Designing a minibinder against a zinc finger MYM-type protein from an aphid

The target is zinc finger MYM-type protein 5-like from the aphid Sipha flava, or possibly a single domain of it. The binder is a minibinder of 68 residues.

Target sequence: MYGHPTADIKLEMTNISDLVSDIIFNKYKIRDPYYWPEKISNSFREYCTQKGPEFFQNKNDDFKQSARLYDHKRLFTASMFKRTLPNGEIGDRKWVMYSIKQGSIYCFMCKLFSSRLNSLFVSKGFDNWKKYEKLS

Starting design: MTEEERKKLSARLKLVDMYLEAVEQSGEEPKGENDLIEVTPPNLKRRVRVPLDILEEMKEDFEELKNN

Folding the sequences together gives this model.
Amino acid sequence: MYGHPTADIKLEMTNISDLVSDIIFNKYKIRDPYYWPEKISNSFREYCTQKGPEFFQNKNDDFKQSARLYDHKRLFTASMFKRTLPNGEIGDRKWVMYSIKQGSIYCFMCKLFSSRLNSLFVSKGFDNWKKYEKLS
Amino acid sequence: MTEEERKKLSARLKLVDMYLEAVEQSGEEPKGENDLIEVTPPNLKRRVRVPLDILEEMKEDFEELKNN
């Protein structure tokens, strides 16, 4: 077990490129599913499922990156995280993660549990807002 | 929706069904704050914990997206 300052400093210096990448990923980008690793390790999967989907949803964004032009401009909105349950109550769509970088949504389960890299909700995400708004 | 998007939704529904079947075969109940169930899904071939409530809502939403 390492634990003294000199060993920690030397380890960090000899692996600066990898360490910097890990620090940036953990501090700034882990909330955005676009930046998640392409190959999902079991430890990353367990981290995300224990953290819970809400941590990765980014519900408080202004969604400007989601704007797409149809017959008029459409964008993802905070209300699109909500669904009407059969009993009439309003619930949260826990599978939905908004990526600020892509301006699209990813699927929590698809990203973590699919073995396919190039699929809907995993690579570029989903951004067909005209179709999405039809969800009840 | 494009035909490619529809095919990708069908693939995602197959993933959901595979995991729902794994949950059913496990016989386990959801545990913990995130209602996780331990399964060994065929695509990963290891024990993982999956949220049943999310699988169920995905089933409903992806079917609606595919059919509309």
């Amino acid at each position: 077990m390492y634990g003294h300052p000199t060993a920690d400093i030397k380890l960090e210096m000899t692996n600066i490129s990898d360490l910097v990448s890990d620090i940036i990923f953990n501090k700034y980008k882990i909330r955005d599913p676009y930046y998640w690793p392409e190959k999902i390790s079991n430890s990353f999967r367990e981290y995300c499922t224990q953290k819970g989907p809400e941590f990765f949803q980014n519900k408080n964004d202004d969604f400007k990156q989601s704007a797409r032009l149809y017959d008029h401009k459409r964008l993802f909105t905070a209300s699109m995280f909500k669904r009407t349950l059969p009993n009439g109550e309003i619930g949260d769509r826990k599978w939905v993660m908004y990526s600020i970088k892509q301006g699209s949504i990813y699927c929590f389960m698809c990203k973590l549990f699919s073995s396919r890299l190039n699929s809907l909700f995993v690579s570029k995400g989903f951004d067909n807002w005209k179709k999405y708004e039809k969800l009840s | 929706m494009t035909e490619e998007e529809r095919k990708k939704l069908s693939a995602r529904l197959k993933l959901v069904d595979m995991y729902l079947e794994a949950v059913e075969q496990s016989g386990e109940e959801p545990k913990g704050e995130n209602d996780l169930i331990e399964v060994t899904p065929p695509n990963l071939k290891r024990r993982v914990r999956v949220p049943l409530d999310i699988l169920e809502e995905m089933k409903e939403d992806f079917e609606e997206l595919k059919n509309n």

The site on the target has a greasy center and a charged, polar rim. W95, C107, M109, C110, F113, F121 and L135 make up most of the center. Around them lie R83, R93, K94, R116 and K131, which are basic, and E46, which is acidic, along with polar groups on N42, T49, Q50 and S119. The starting design covers this surface with two helices and the strands and loops between them. Helix 2 supplies much of the contact, with F62 and M58 over the greasy center and E57, E60 and D61 facing the basic rim. The structures and the effects on binding described here all come from a prediction model; they are reasonable guesses, and nothing was measured.

1. The first variant combined R49→M + F62→N. Binder R49, on strand 2, formed a salt bridge with target E46, while F62, on helix 2, lay against W95, C107, C110 and F121. The pair is predicted to be strongly harmful, so the starting design remained the best design so far. The model could not place this variant on the target with confidence, so there are no new contacts to read. A likely reason is that one mutation removed a charge partner for E46 and the other put a small polar side chain where an aromatic ring had met a greasy surface.

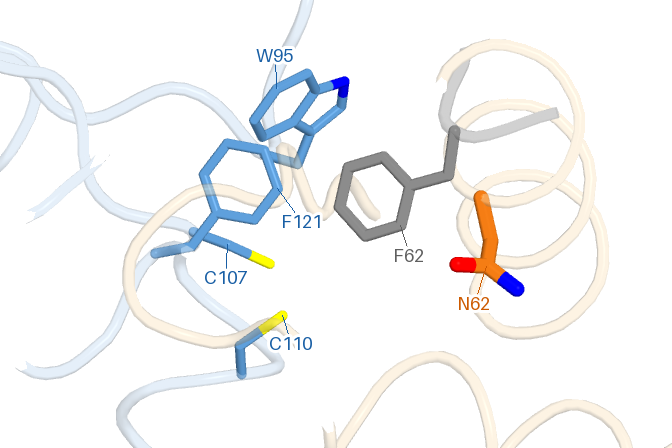
Close-up of F62→N, laid onto the earlier design's pose, with target W95, C107, C110 and F121; the old side chain is gray, the new one orange and the target's residues blue. These views use one predicted model apiece and draw its polar contacts as dashes; the text goes by what most predictions agree on, which may be fewer bonds.

2. The next variant carried R12→K + E64→I. R12, on helix 1, rested on target C110. E64, near the end of helix 2, lay against L135 and hydrogen-bonded to S136. This variant is a much better predicted binder, and it became the best design so far. K12 still met C110 and added contact with L120 and a hydrogen bond to S119, while I64 gave up the bonds to S136 and lay on K134 and L135. A greasy side chain probably suits L135 better than a charged one, but the two mutations were not separated.

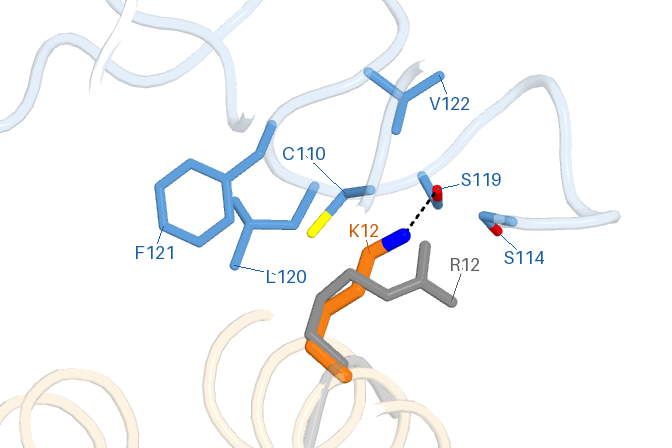
Close-up of R12→K with target C110, S114, S119, L120, F121 and V122.

3. K8→E + I54→V came next, built on that improved design. K8, on helix 1, touched target L120. I54, at the start of helix 2, reached P53, K94, W95, F108 and M109. Together the mutations are predicted to be helpful, and the variant replaced its parent as the best design so far. E8 formed a salt bridge with R116 and touched S119 and L120; the smaller V54 kept K94, W95 and M109 but let go of P53 and F108. The new pairing of opposite charges is the likelier source of the gain, though the pair was only tried together.

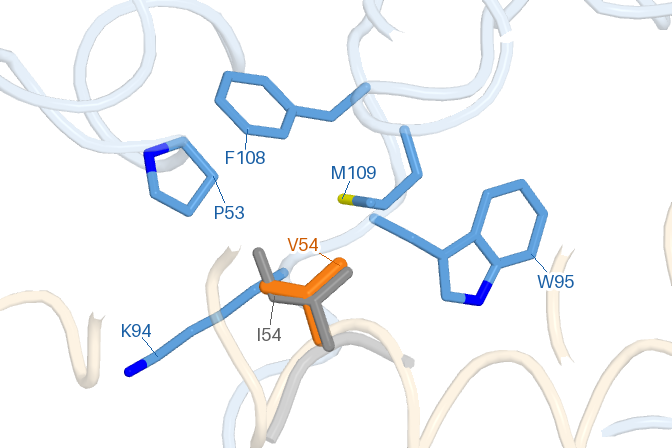
Close-up of I54→V with target P53, K94, W95, F108 and M109.

4. Two leucines changed in L36→I + L44→E. L36, on strand 1, sat against target T49, and L44, in a loop, had only light contact with R45, F113 and S115. The variant is a poorer predicted binder, and the best design so far was kept. I36 made only slight contact with T49, and E44 held no lasting contact at all. Elsewhere, N43 lost its hydrogen bond to the backbone of F113. Weaker greasy contact along this edge may explain the drop.

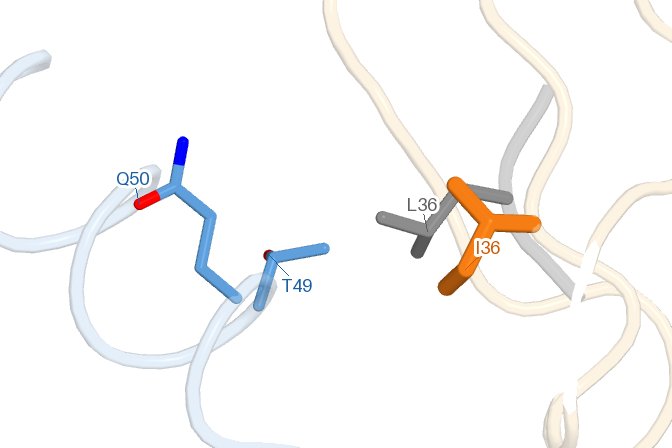
Close-up of L36→I with target T49 and Q50.

5. N34→D + L44→F returned to the same region. The side chain of N34, in a loop, hydrogen-bonded to the backbone of target T49 and Q50; L44 was the lightly placed leucine just described. This variant is predicted to be strongly harmful and was not carried forward. F44 did gain fuller contact with R45 and F113, yet D34 lost both hydrogen bonds and sat close to target E54. Repulsion between the two acids is a plausible cause.

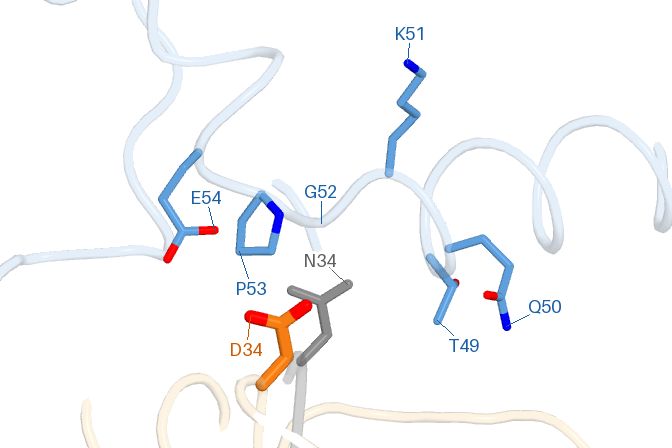
Close-up of N34→D with target T49, Q50, K51, G52, P53 and E54.

6. M1→R + F62→R put two positive charges into the interface. M1, at the start of the chain, lay against target K131, and F62 covered W95, C107, C110 and F121. The result is a far poorer predicted binder, so the parent design stood. The model gave no trustworthy placement. Arginine would bring like charge toward K131 at one site and a charged group onto a greasy surface at the other, and either could be to blame.

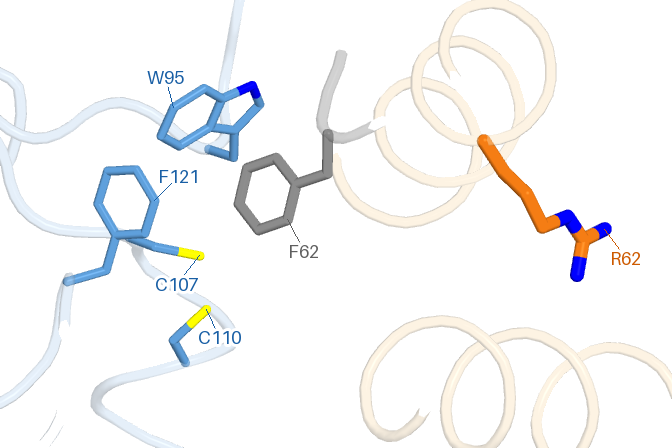
Close-up of F62→R, laid onto the earlier design's pose, with target W95, C107, C110 and F121.

7. K12→F + N43→D tested a position that had already changed once. K12 touched target C110 and hydrogen-bonded to S119 and to the backbone of L120. N43, in a loop, hydrogen-bonded to S115 and to the backbone of F113. The pair is predicted to be harmless, with no clear change either way, and the best design so far stayed in place. F12 spread over C110, S114, R116, S119, F121 and V122, while D43 kept only a faint contact with F113. Broader contact from the ring may have made up for the lost hydrogen bonds.

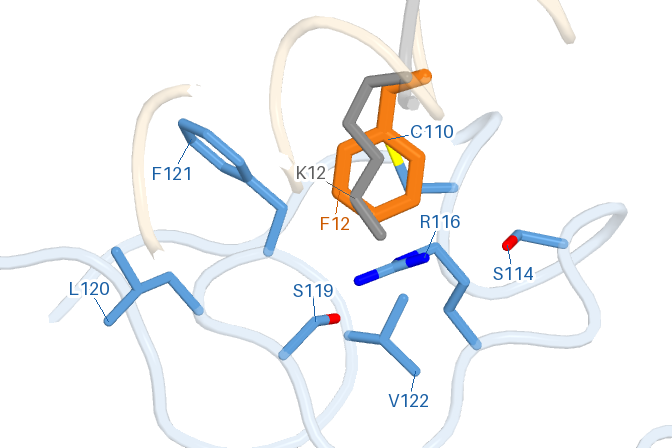
Close-up of K12→F with target C110, S114, R116, S119, L120, F121 and V122.

8. In N34→D + P51→A, the aspartate came back with a different partner. N34 still bridged to the backbone of target T49 and Q50, and P51, on strand 2, lay against M109. The variant is predicted to be strongly harmful and was dropped. Its position on the target was too uncertain to give contacts. The acid may again be a poor stand-in for the amide, although the smaller alanine could also have cost contact with M109.

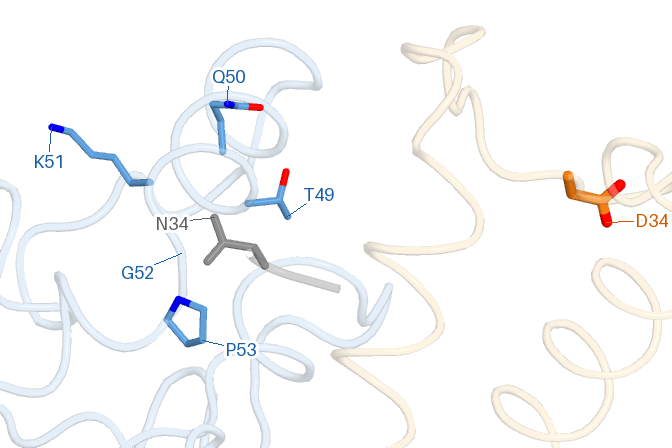
Close-up of N34→D, laid onto the earlier design's pose, with target T49, Q50, K51, G52 and P53.

9. L55→A + E57→F altered helix 2. L55 touched target M109. E57 was busier, with a salt bridge to R83, hydrogen bonds to the backbone of K94 and W95, and contact with R93. This proved a far poorer predicted binder, and the parent was retained. No reliable pose emerged. Phenylalanine cannot replace the charge or the hydrogen bonds of E57, which probably matters on so basic a stretch of the target.

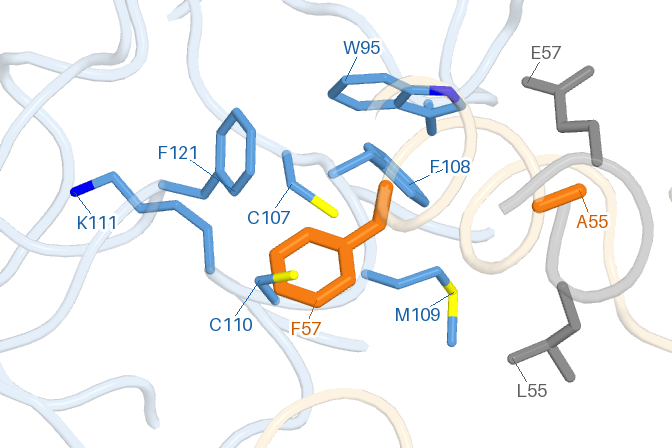
Close-up of L55→A and E57→F, laid onto the earlier design's pose, with target W95, C107, F108, M109, C110, K111 and F121.

10. Y19→A + L44→T trimmed two side chains. Y19, on helix 1, both lay against target F113 and hydrogen-bonded to its backbone; L44 had its usual light contact with R45, F113 and S115. The variant is predicted to be strongly harmful, leaving the best design so far unchanged. Neither A19 nor T44 held a lasting contact, and hydrogen bonds from R46 to N42 and from R49 to Q50 were lost as well. Alanine lacks both the ring and the hydroxyl of tyrosine, a likely part of the loss.

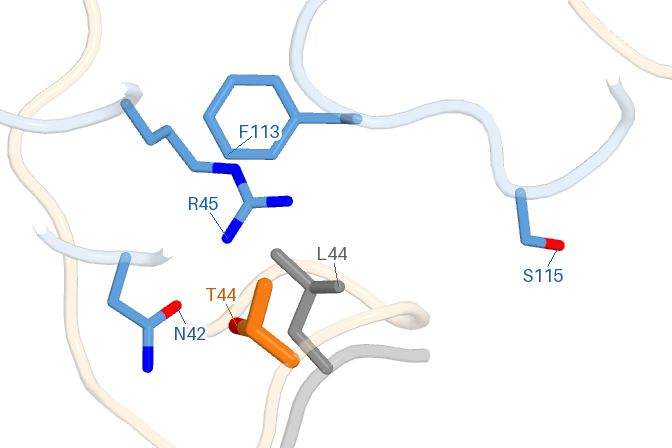
Close-up of L44→T with target N42, R45, F113 and S115.

11. L15→I + Y19→F made gentler changes on the same helix. L15 rested on target S114, and Y19 held F113 as before. The pair is predicted to be harmful, and it was not kept. F19 still covered F113 and also reached M109, but without its hydroxyl it had no hydrogen bond to the backbone of F113. I15 lost its contact with S114. The missing hydrogen bond is one reasonable explanation; the change at position 15 is another.

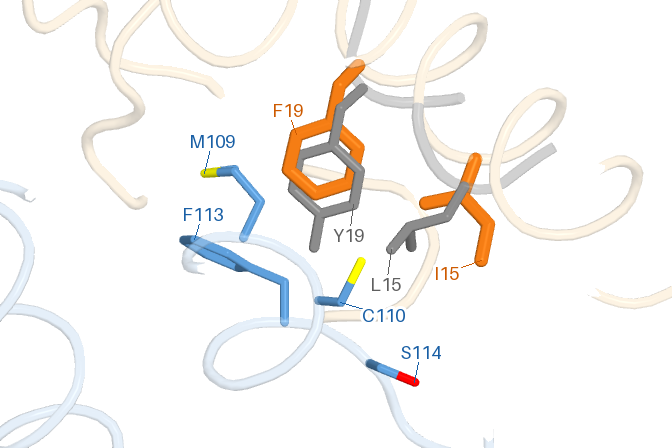
Close-up of L15→I and Y19→F with target M109, C110, F113 and S114.

12. Y19→Q + F62→Y changed one aromatic residue on each helix. Y19 made its paired contact with target F113, and F62 covered W95, C107, C110 and F121. The variant is a far poorer predicted binder, so the parent was kept. The model did not settle on a dependable pose. Glutamine has no ring to lay against F113, and tyrosine would bring a polar hydroxyl to a greasy surface; which of these did the damage cannot be told.

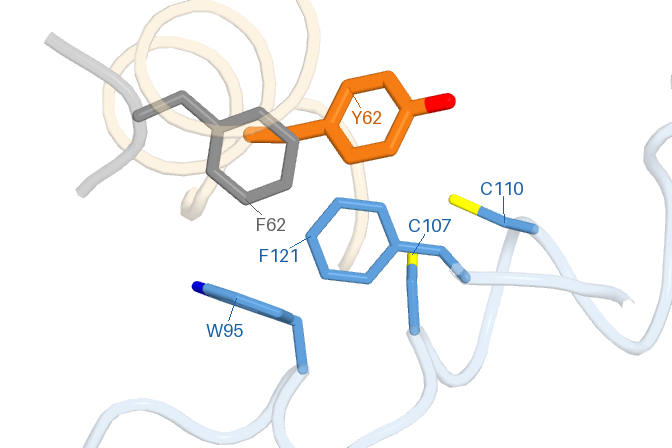
Close-up of F62→Y with target W95, C107, C110 and F121.

13. N34→D + L44→K placed opposite charges in neighboring parts of the binder. N34 hydrogen-bonded to the backbone of target T49 and Q50, and L44 lightly touched R45, F113 and S115. Once more the outcome is predicted to be strongly harmful, and the best design so far held. D34 only grazed T49 and Q50, and K44 found no steady partner. E8 turned to K124, while N43 and R46 lost hydrogen bonds to the target. Losing the amide's hydrogen bonds probably contributed.

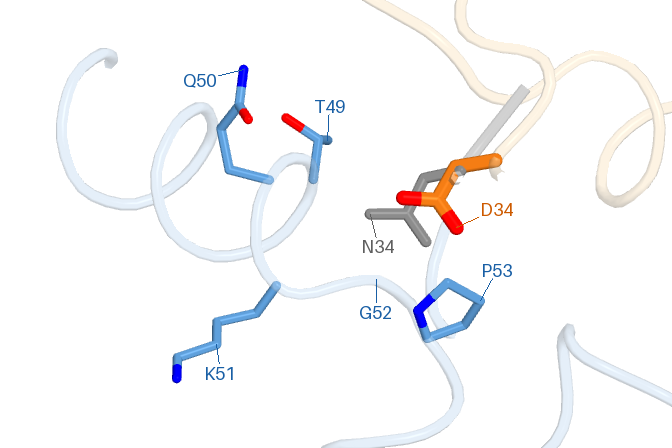
Close-up of N34→D with target T49, Q50, K51, G52 and P53.

14. L36→E + E60→M swapped a greasy residue for an acid and an acid for a greasy residue. L36 sat against target T49, and E60, on helix 2, formed a salt bridge with R83. The variant is predicted to be strongly harmful and went no further. E36 and M60 each kept only marginal contact with their old partners. Methionine carries no charge to pair with R83, which may account for some of the loss.

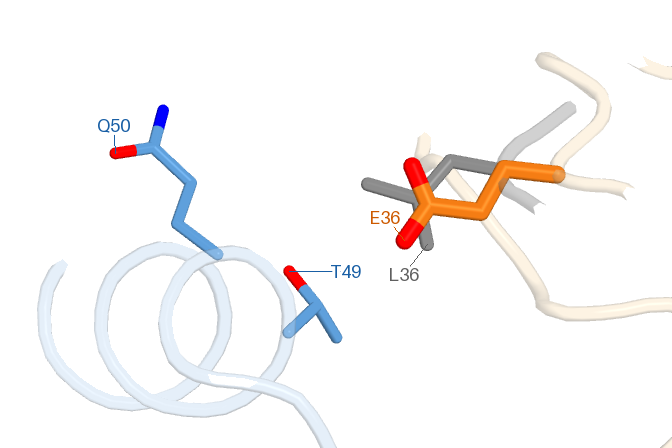
Close-up of L36→E with target T49 and Q50.

15. M58→L + L65→P both fell on helix 2. M58 lay against target W95, C107 and M109. L65 touched K131 and L135, and its backbone hydrogen-bonded to K131. This is a far poorer predicted binder, and the parent remained. The binder could not be placed with confidence. Proline tends to disrupt helices, so it is the likelier culprit, though the leucine was never tried without it.

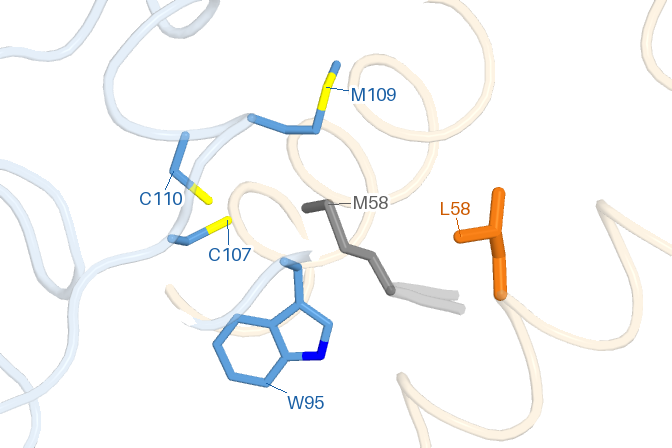
Close-up of M58→L, laid onto the earlier design's pose, with target W95, C107, M109 and C110.

16. R46→L + D61→Y removed two charges. R46, in a loop, hydrogen-bonded to target N42. D61, on helix 2, formed a salt bridge with R93, hydrogen-bonded to W95 and touched L135. The pair is predicted to be strongly harmful, and the best design so far was left as it was. No dependable pose was found. Tyrosine cannot supply the negative charge that faced R93, which is a probable reason.

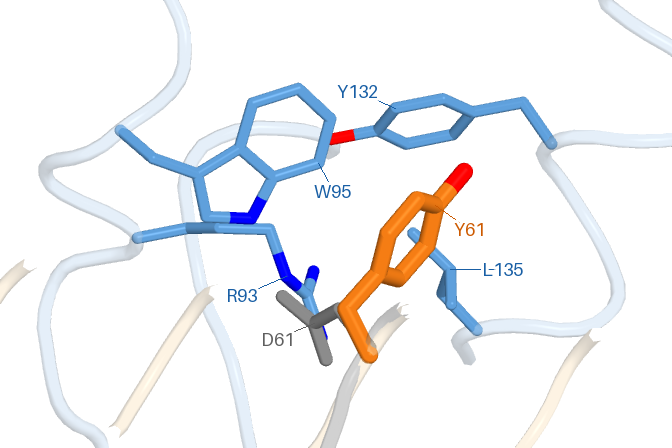
Close-up of D61→Y, laid onto the earlier design's pose, with target R93, W95, Y132 and L135.

The best design overall is therefore the one from the third trial, which differs from the start by K8→E, R12→K, I54→V and E64→I. It is a much better predicted binder than the starting design.

Final design: MTEEERKELSAKLKLVDMYLEAVEQSGEEPKGENDLIEVTPPNLKRRVRVPLDVLEEMKEDFEILKNN

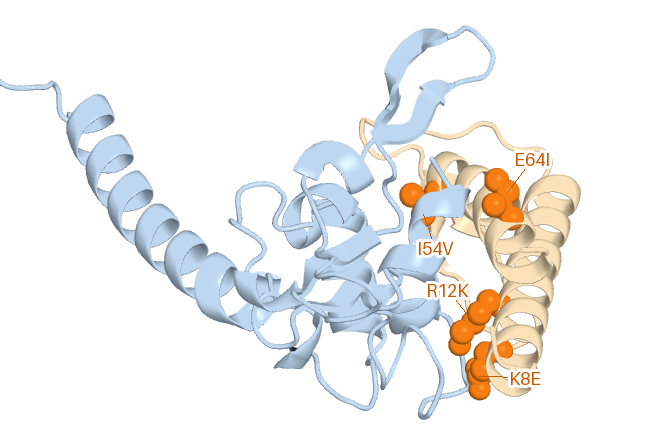
The whole final complex, with the target in pale blue, the binder in pale orange and the side chains that differ from the start as orange spheres.

For this target, the predictions favor a binder that sets a greasy, aromatic core on helix 2 and surrounds it with well-matched charges. F62 sits over W95, C107, C110 and F121, and every variant that replaced it, with asparagine, arginine or even tyrosine, fared much worse, though always alongside a second mutation. Y19 seems to need both its ring and its hydroxyl to hold F113: alanine, glutamine and phenylalanine all did worse, again in company.

The basic rim calls for acids. E57 and E60 pair with R83, D53 with K94, D61 with R93 and E8 with R116, and the variants that lost E57, E60 or D61 were all much poorer predicted binders. Across the site, R49 answers the acidic E46. At position 34 the predictions favor asparagine, whose side chain hydrogen-bonds to the backbone of T49 and Q50; aspartate was strongly harmful with each of three partners.

Position 12 is more forgiving, since lysine and phenylalanine came out about level, the latter tested together with N43→D. Near L135, isoleucine at position 64 belongs to a favorable pair. What the predictions advise against is polar or charged groups over the greasy center, loss of the acids that face arginine, and proline late in helix 2. Because every variant carried two mutations, these remain leanings for single positions, and changing one residue at a time would test them best.